# Shaping a nanobody against a horseshoe crab DPF motif protein

The target was cysteine-rich DPF motif domain-containing protein 1-like isoform X1 from Limulus polyphemus, possibly just one domain of it. The binder was a 119-residue nanobody, numbered sequentially rather than by an antibody scheme. Every structure and effect on binding described here came from computation, not experiment.

Target sequence: MEQATGDENNDENCCRKFTCYMCGMTETFHYFGKRPPFLKSILFLEDVYLAKDPFSPAGEGIFLLLGGHCSLCKNIVCQAEECSIYFSKRFCLSCAKDNSLQFPPELRKAIKMSST

Starting design: EVQLVESGGGVVQPGGSLRLSCAASGSLLSLHDVAWYRQAPGKQRELVALIYPGLATYSADSVKGRFTISRVNAKDTVYLQMNSLRPEDTALYYCYMRRLRRRGADDYWGQGTLVTVSS

The predicted pose of the binder on its target:
Amino acid sequence: MEQATGDENNDENCCRKFTCYMCGMTETFHYFGKRPPFLKSILFLEDVYLAKDPFSPAGEGIFLLLGGHCSLCKNIVCQAEECSIYFSKRFCLSCAKDNSLQFPPELRKAIKMSST
Amino acid sequence: EVQLVESGGGVVQPGGSLRLSCAASGSLLSLHDVAWYRQAPGKQRELVALIYPGLATYSADSVKGRFTISRVNAKDTVYLQMNSLRPEDTALYYCYMRRLRRRGADDYWGQGTLVTVSS
């Protein structure tokens, strides 16, 4: 039994926060893991952070993939192309640049185009 | 700038199949959430299928088992395979990409490709 004063709202300790190591983007996430219970046919190959998509048309209720952990440095990074790339696993852009020759040519171009 | 171009629409008999393609310029589809939406006359636009970067797919209940979204990273192309088509699948089909940024997200829509299912 838990009686919140007023509502169970806006308390920072109640919020599950996702903060990107690369850009500082902070959002509330609603699920972290590989097998969200609401999407039984989905197979995530690594743990991901999902949030309800506030921009879903007509209340579709789909989830936005916020990002995950860099497979090399383990920092939390968002899906923005200036912050990370995905190739079998997620890599922050910094680690991707340091290991660029291990990526296929099309991703190497994206790594270069996403940075200065 | 990012542009999405759909192709593969057409006229098909009930029970037939079509494969729609979505290609991008200015960004890699393989890095973003990509979806197919459709809009039939007099109806709201609805999500048909969604593919996450290299991970997983979702299909709406109305098309589950009949439509499959997929991705070929070497070609940077997302497909919608549509099987067992029915007249109610007639619609304009849109490729949609969400590009996450530091301050929210950009939405990109293609111009649409028409699918007509009729005898």

The starting design used all three CDRs. In CDR1, L31 and H32 lay against target I85 and E81, while D33 hydrogen-bonded to target Q79 and the backbone of L65. In CDR2, Y52 packed on target F44 and L65 and hydrogen-bonded to the backbone of F63. Binder P53 rested on target Q79 and Y86, A56 on F44, and Y58 on L39. Framework L47 met target I62.

In CDR3, R98 and R99 formed salt bridges with target D53 and E81, respectively. Binder R98 also lay along target L64, L100 against L66 and Q79, and R102 against C23. Each candidate was built from the working design, the best so far, and compared with it.

## 1. D33L/Y52M

After D33L/Y52M, the binder was predicted to hold the target far more loosely than the starting design did. No reliable pose emerged. Leucine could not make D33's hydrogen bonds to target Q79 and L65, and methionine lacked the ring and hydroxyl that Y52 had offered target F44, L65 and F63. Either loss could have been responsible. The starting design remained the working design.

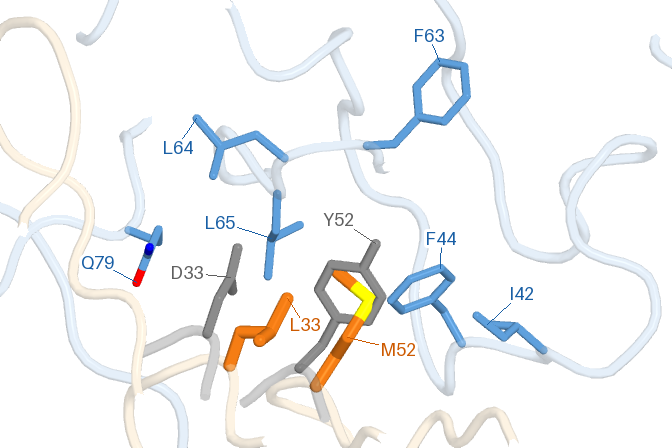
Y52M and D33L near target F44, F63, L65 and Q79, with old side chains gray, new ones orange and target residues blue. Here and below, any dashes link polar atoms that lie close in one sampled model; only those that persist from model to model count as bonds in the text.

## 2. L55N/A56R

Predicted binding after L55N/A56R deteriorated sharply, and the binder's placement became uncertain. In CDR2, L55 had only grazed target L45, whereas A56 had packed on target F44. A long, charged arginine may have suited that hydrophobic spot poorly, though the asparagine could also have contributed. Neither was kept.

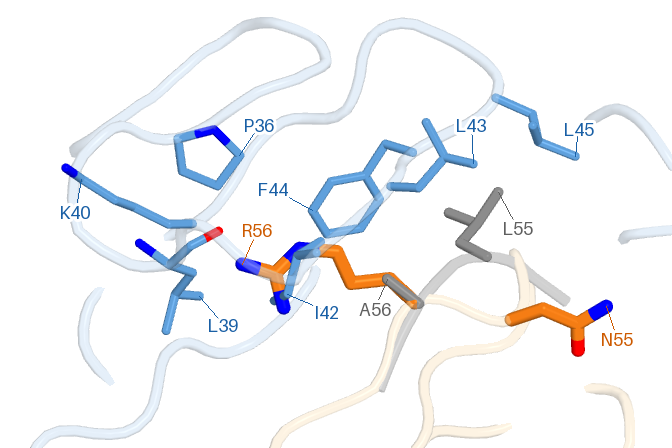
A56R and L55N, laid onto the earlier design's pose, near target I42, F44 and L45.

## 3. S27K/H32Q

The model's output for S27K/H32Q was impaired binding, without a dependable pose. Both CDR1 positions had faced target E81, S27 lightly and H32 by packing against it. A lysine near a glutamate might look attractive, but complementary charges help only if the geometry lets them meet. The cause was unresolved, and the pair was dropped.

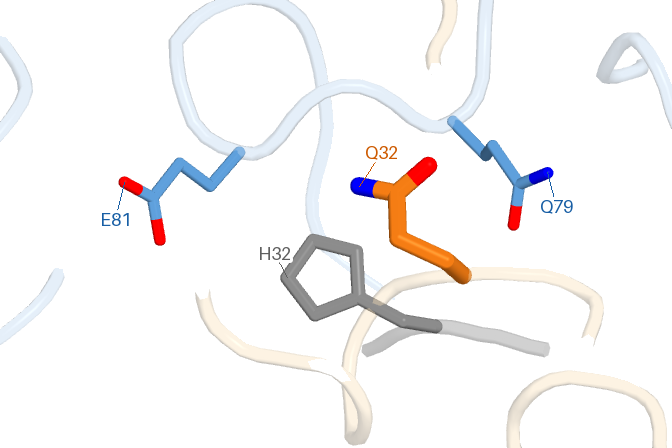
H32Q beside target Q79 and E81.

## 4. L55T/A105I

With L55T/A105I, the binder was expected to grip the target more tightly than the working design did. Binder T55 brushed target L45 much as leucine had. In CDR3, A105 had made no consistent contact, but the larger I105 reached target L64. Added hydrophobic packing was a plausible explanation, although the substitutions were not tested separately. Both were carried forward.

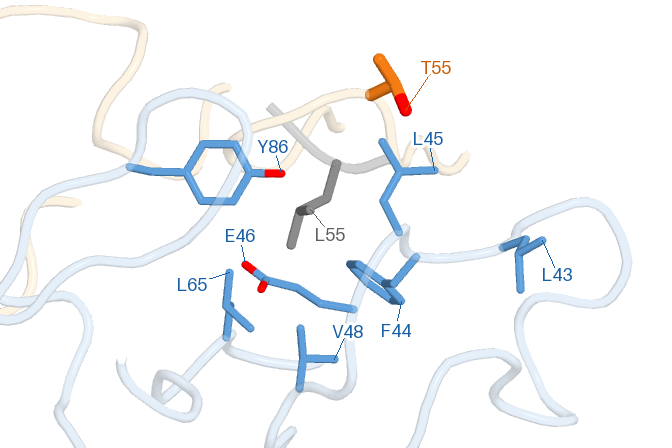
L55T among target F44, L45, E46 and V48.

## 5. L31P/D33I

Computed binding after L31P/D33I fell steeply, and no pose could be trusted. In the working design, L31 packed on target I85, Y86 and L107, and D33 hydrogen-bonded to target Q79. Proline may have distorted CDR1 by restricting its backbone, while isoleucine left position 33 without a polar group. The working design stood.

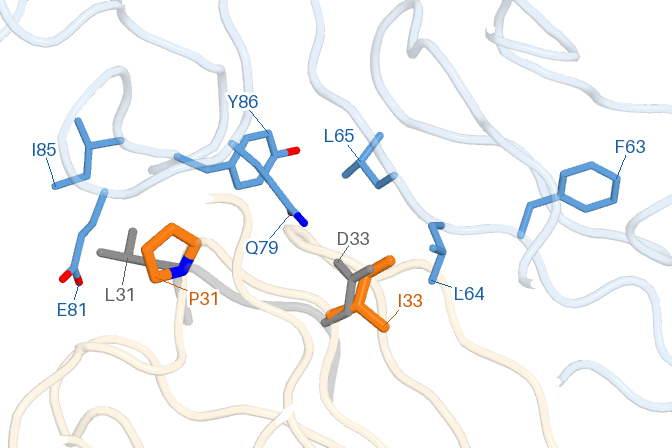
D33I and L31P near target L65, Q79, I85 and Y86.

## 6. L28I/R98G

For L28I/R98G, the model indicated severely impaired binding and could not place the binder with confidence. Binder L28 had only skimmed the target helix bearing E106, L107 and A110, whereas R98 had lain along target L64. Glycine removed that side chain and probably loosened CDR3, making it the likelier culprit. The candidate was discarded.

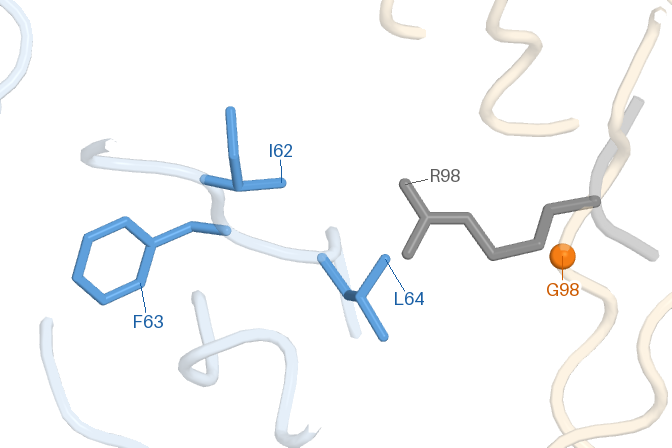
R98G near target I62, F63 and L64.

## 7. L31F/A56E

After L31F/A56E, the predicted hold on the target was much weaker, with no convincing pose. Phenylalanine may have been too bulky where L31 had fitted against target I85, Y86 and L107. Glutamate brought a charge to where A56 had met hydrophobic target I42 and F44, echoing the arginine of candidate 2. Neither substitution was retained.

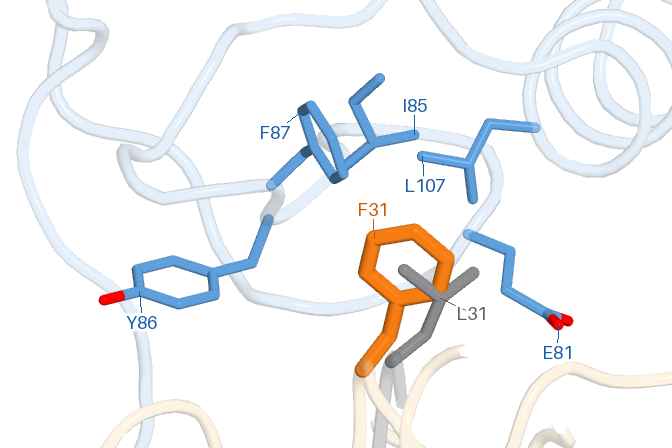
L31F near target I85, Y86, F87 and L107.

## 8. L31F/Y58R

Modelled binding after L31F/Y58R deteriorated greatly, again without a settled pose. Binder Y58 had covered target L39 and I62, a nonpolar surface offering little to arginine's charge. The recurrence of L31F cast suspicion on that ring, but each time it had a questionable partner. This pair was also rejected.

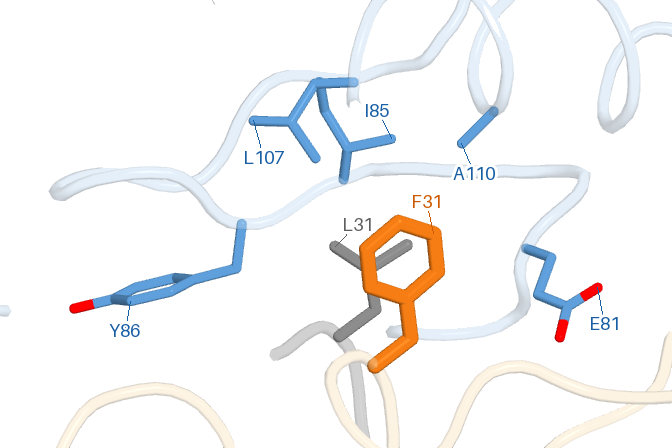
L31F near target E81, I85, Y86, L107 and A110.

## 9. L28V/L31V

The prediction for L28V/L31V was a large loss of binding, with the pose left undetermined. Both CDR1 side chains stayed hydrophobic but became shorter and branched next to the backbone. Valine may have fallen short of target I85 and Y86 at position 31, or both valines may have reshaped the loop. The leucines stayed.

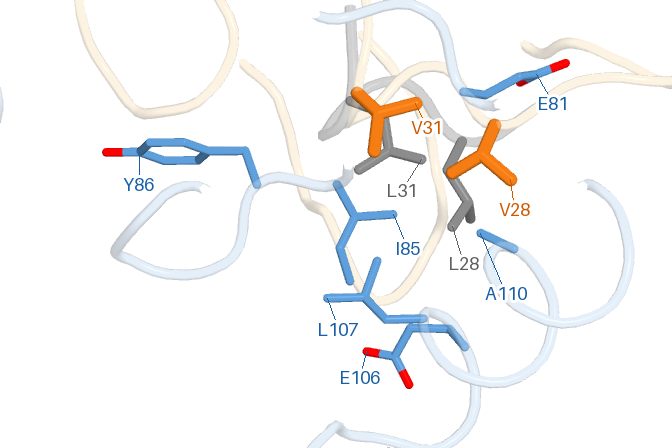
L31V and L28V near target I85, Y86, E106, L107 and A110.

## 10. L28W/L50W

With L28W/L50W, the binder was predicted to hold on far more loosely. Yet two glancing contacts became real packing: binder W28 lay on target A110 and M113, and W50 in CDR2 on target I62. These contacts did not explain the result, though accommodating two large rings may have carried a cost. The candidate was set aside.

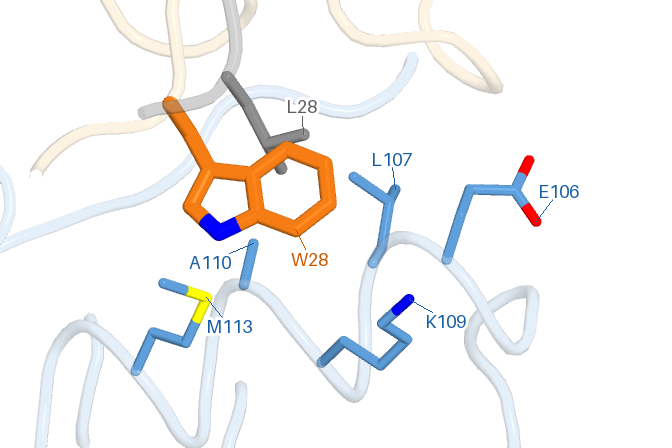
W28, from the L28W substitution, beside target L107, A110 and M113.

## 11. A56I/Y58M

Predicted binding after A56I/Y58M remained comparable, although CDR2 sat differently. The old packing on target L39, I42, F44 and I62 gave way to I56 on target L45 and M58 on target S41. Binder residues 54, 56 and 58 formed backbone hydrogen bonds with target L45, L43 and S41, respectively, an alternating pattern like that of paired strands.

Binder T55 and L28 also gained packing on target I42 and L107, while P53 left target Q79. Gains and losses apparently balanced, and the working design was unchanged.

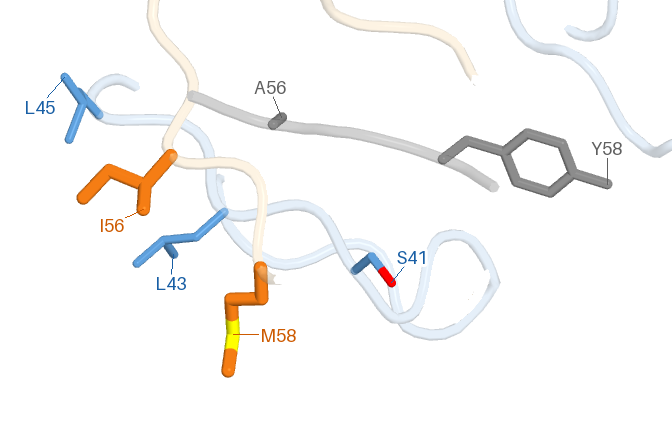
Y58M and A56I near target S41, L43 and L45, with the old binder laid onto the new pose.

## 12. H32N/T57Y

The model's output for H32N/T57Y was improved binding. Where H32 had packed on target E81, N32 hydrogen-bonded to it, a natural pairing of amide and carboxylate. Binder L31 also came against E81, while R99 lost its salt bridge there. In CDR2, Y57 touched target I42 as lightly as threonine had. The new hydrogen bond may have helped, but its share was not isolated. This became the working design.

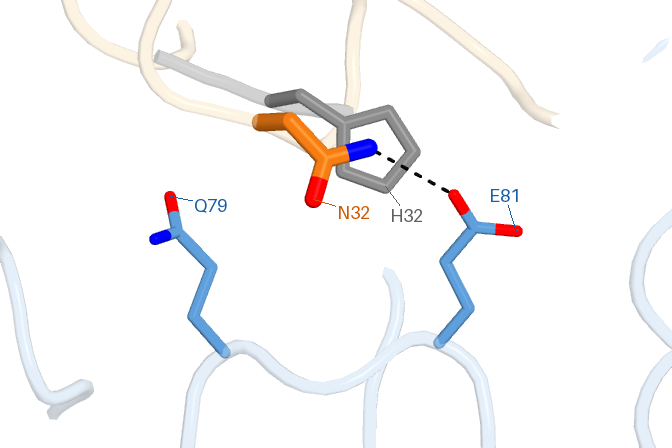
H32N beside target Q79 and E81.

## 13. L50A/L100T

After L50A/L100T, the binder's computed grip was far looser. Binder A50 lost the faint contact with target I62. T100 kept target Q79 but exchanged L66 and C78 for A80 and a backbone hydrogen bond with E81.

Binder R99, R101 and R102 gained contacts with target E81 or E82, while S27 and L31 lost E81 and L31 also lost Y86. The smaller side chains may have left the interface underfilled despite the new polar contacts. Neither was adopted.

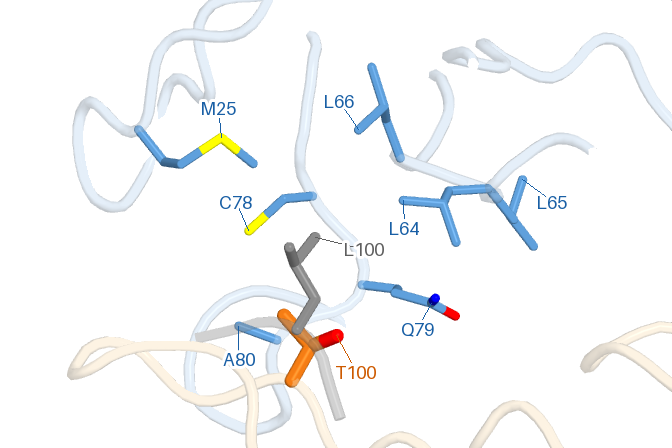
L100T near target L66, C78, Q79 and A80.

## 14. Y52F/P53I

Expected binding after Y52F/P53I dropped heavily, and no credible pose was found. Phenylalanine kept the ring that had packed on target I42, F44, F63 and L65, but lacked the hydroxyl for bonding to the F63 backbone. Isoleucine replaced a rigid proline seated on target L65, Q79 and Y86. Either change could have unsettled CDR2, and both were abandoned.

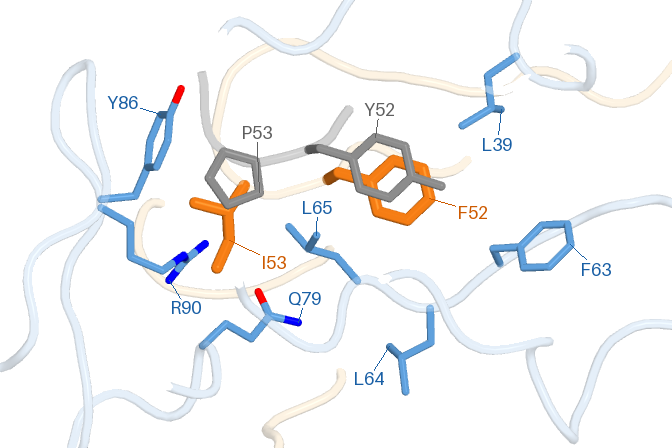
Y52F and P53I near target F63, L65, Q79 and Y86.

## 15. P53E/Y57T

For P53E/Y57T, the model reported greatly impaired binding. Binder E53 stayed on target Y86 and formed a salt bridge with R90, but gave up proline's packing on L65 and Q79. The restored T57 only brushed target S41 and I42. In CDR1, L31 lost target E81 and Y86, and D33 lost its bond to the L65 backbone. One salt bridge apparently could not repay these losses, and the working design stayed.

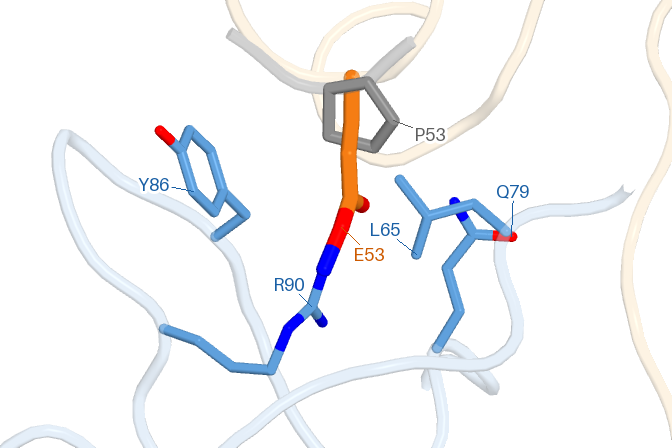
P53E among target L65, Q79, Y86 and R90.

## 16. G54E/R98K

With G54E/R98K, the predicted hold was much looser. Binder K98 preserved arginine's salt bridge with target D53 and its packing on L64. Where G54 had just grazed target Y86, E54 packed on V48 and Y86 and paired with R90, but also approached the like charge of target E46.

Binder R99 regained target E81, while P53 lost target L65 and R102 its bond to the C23 backbone. Repulsion or the loss of glycine's backbone freedom may have been responsible. The pair was not kept.

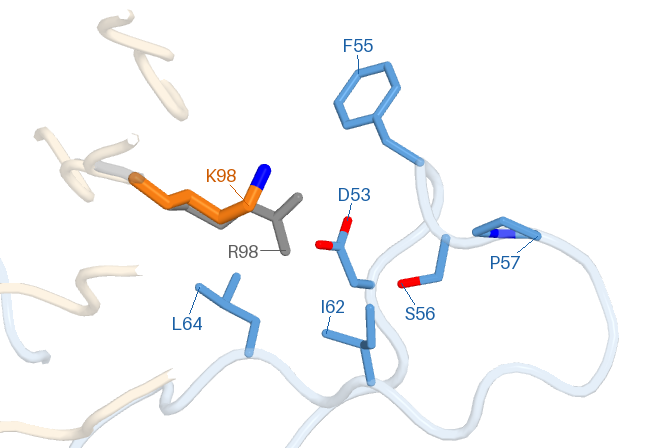
R98K near target D53, F55, I62 and L64.

## 17. N32Y/D33R

Modelled binding after N32Y/D33R deteriorated markedly. Binder Y32 traded asparagine's hydrogen bond for packing on target Q79 and E81 and a bond to the E81 backbone. R33 left target L65 and Q79 for a salt bridge with target D53 and a bond to the F63 backbone.

Binder R98 gained target F55, but P53 lost Q79 and L100 lost C78. The larger side chains may have displaced their neighbours. The candidate was rejected.

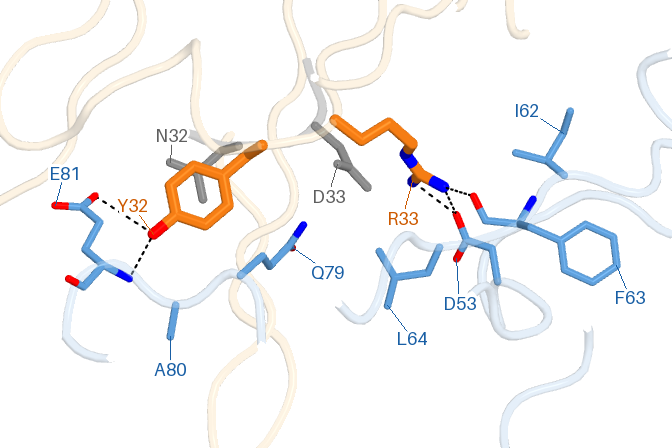
D33R and N32Y near target D53, F63, Q79 and E81.

## 18. L31Q/L100F

The prediction for L31Q/L100F was improved binding. Binder Q31 gave up packing on target E81 and I85 but stayed on Y86 and hydrogen-bonded to its backbone. F100 exchanged target L66 and C78 for A80, kept Q79, and made a backbone hydrogen bond with E81. Binder R99 and R101 formed salt bridges with E81, while S27 and N32 lost their hydrogen bonds to it and D33 lost its bond to target L65.

T100 had met the same target residues in candidate 13, so that shift alone could not explain the gain. The larger ring or glutamine's new bond may have made the difference. Both substitutions were carried forward.

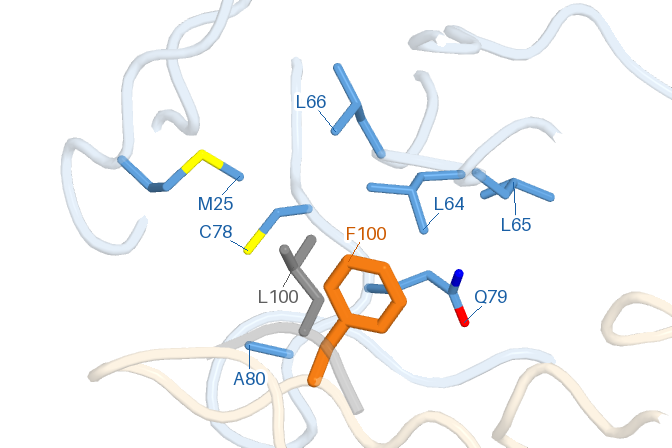
L100F near target L66, C78, Q79 and A80.

## 19. D33T/R98M

After D33T/R98M, the binder was predicted to hold on about as tightly as the working design. Binder T33 made only slight contact with target Q79 in place of a hydrogen bond. M98 lost the salt bridge with target D53 but still packed on L64. Binder L50 and P53 gained packing on target I62 and L65, perhaps compensating. Neither polar interaction seemed indispensable here, but the pair was not adopted.

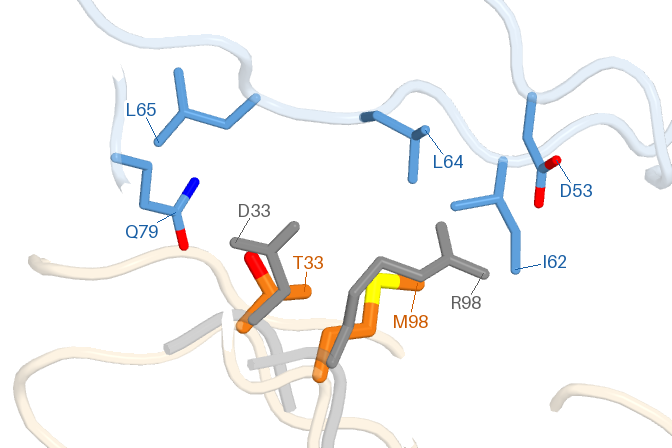
R98M and D33T near target D53, L64, L65 and Q79.

## The final design and what the target wants

The best design overall was candidate 18, carrying L31Q/H32N/L55T/T57Y/L100F/A105I. Its predicted binding was far better than that of the starting design, and its modelled interface was moderately confident.

Final design: EVQLVESGGGVVQPGGSLRLSCAASGSLLSQNDVAWYRQAPGKQRELVALIYPGTAYYSADSVKGRFTISRVNAKDTVYLQMNSLRPEDTALYYCYMRRFRRRGIDDYWGQGTLVTVSS

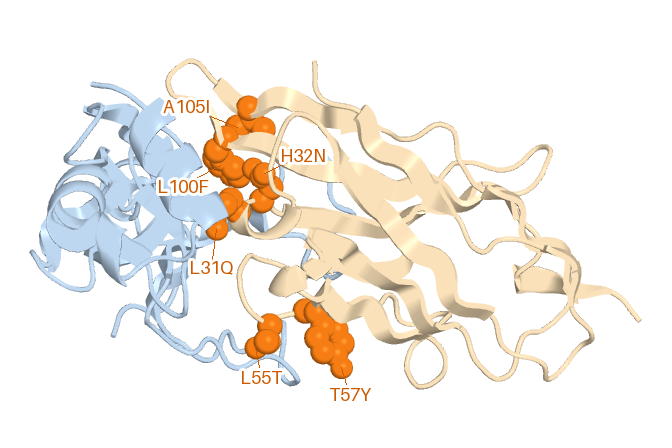
The final complex, with the target pale blue, the binder pale orange and side chains that differ from the start as orange spheres.

Because substitutions came in pairs, preferences at single positions remained inferences. On the target's hydrophobic surface around F44 and I62 to L65, the predictions favored binder Y52, with both ring and hydroxyl, followed by the compact P53 and G54. They favored uncharged side chains at 56 and 58, a long one at 98 and isoleucine at 105, the last two lying against target L64.

Around target Q79 to Y86, they favored glutamine at binder 31, small polar residues at 32 and 33, and phenylalanine at 100. The arginines at 99, 101 and 102 complemented acidic target E81 and E82.

The predictions argued against proline, valine or phenylalanine at binder 31, hydrophobic or long side chains at 33, and glycine at 98. They also discouraged replacing L28 or L50, adding charge at 56 or 58, and reaching for target R90 with glutamate at 53 or 54. New contacts were not enough in themselves, since several candidates gained them and still lost predicted binding.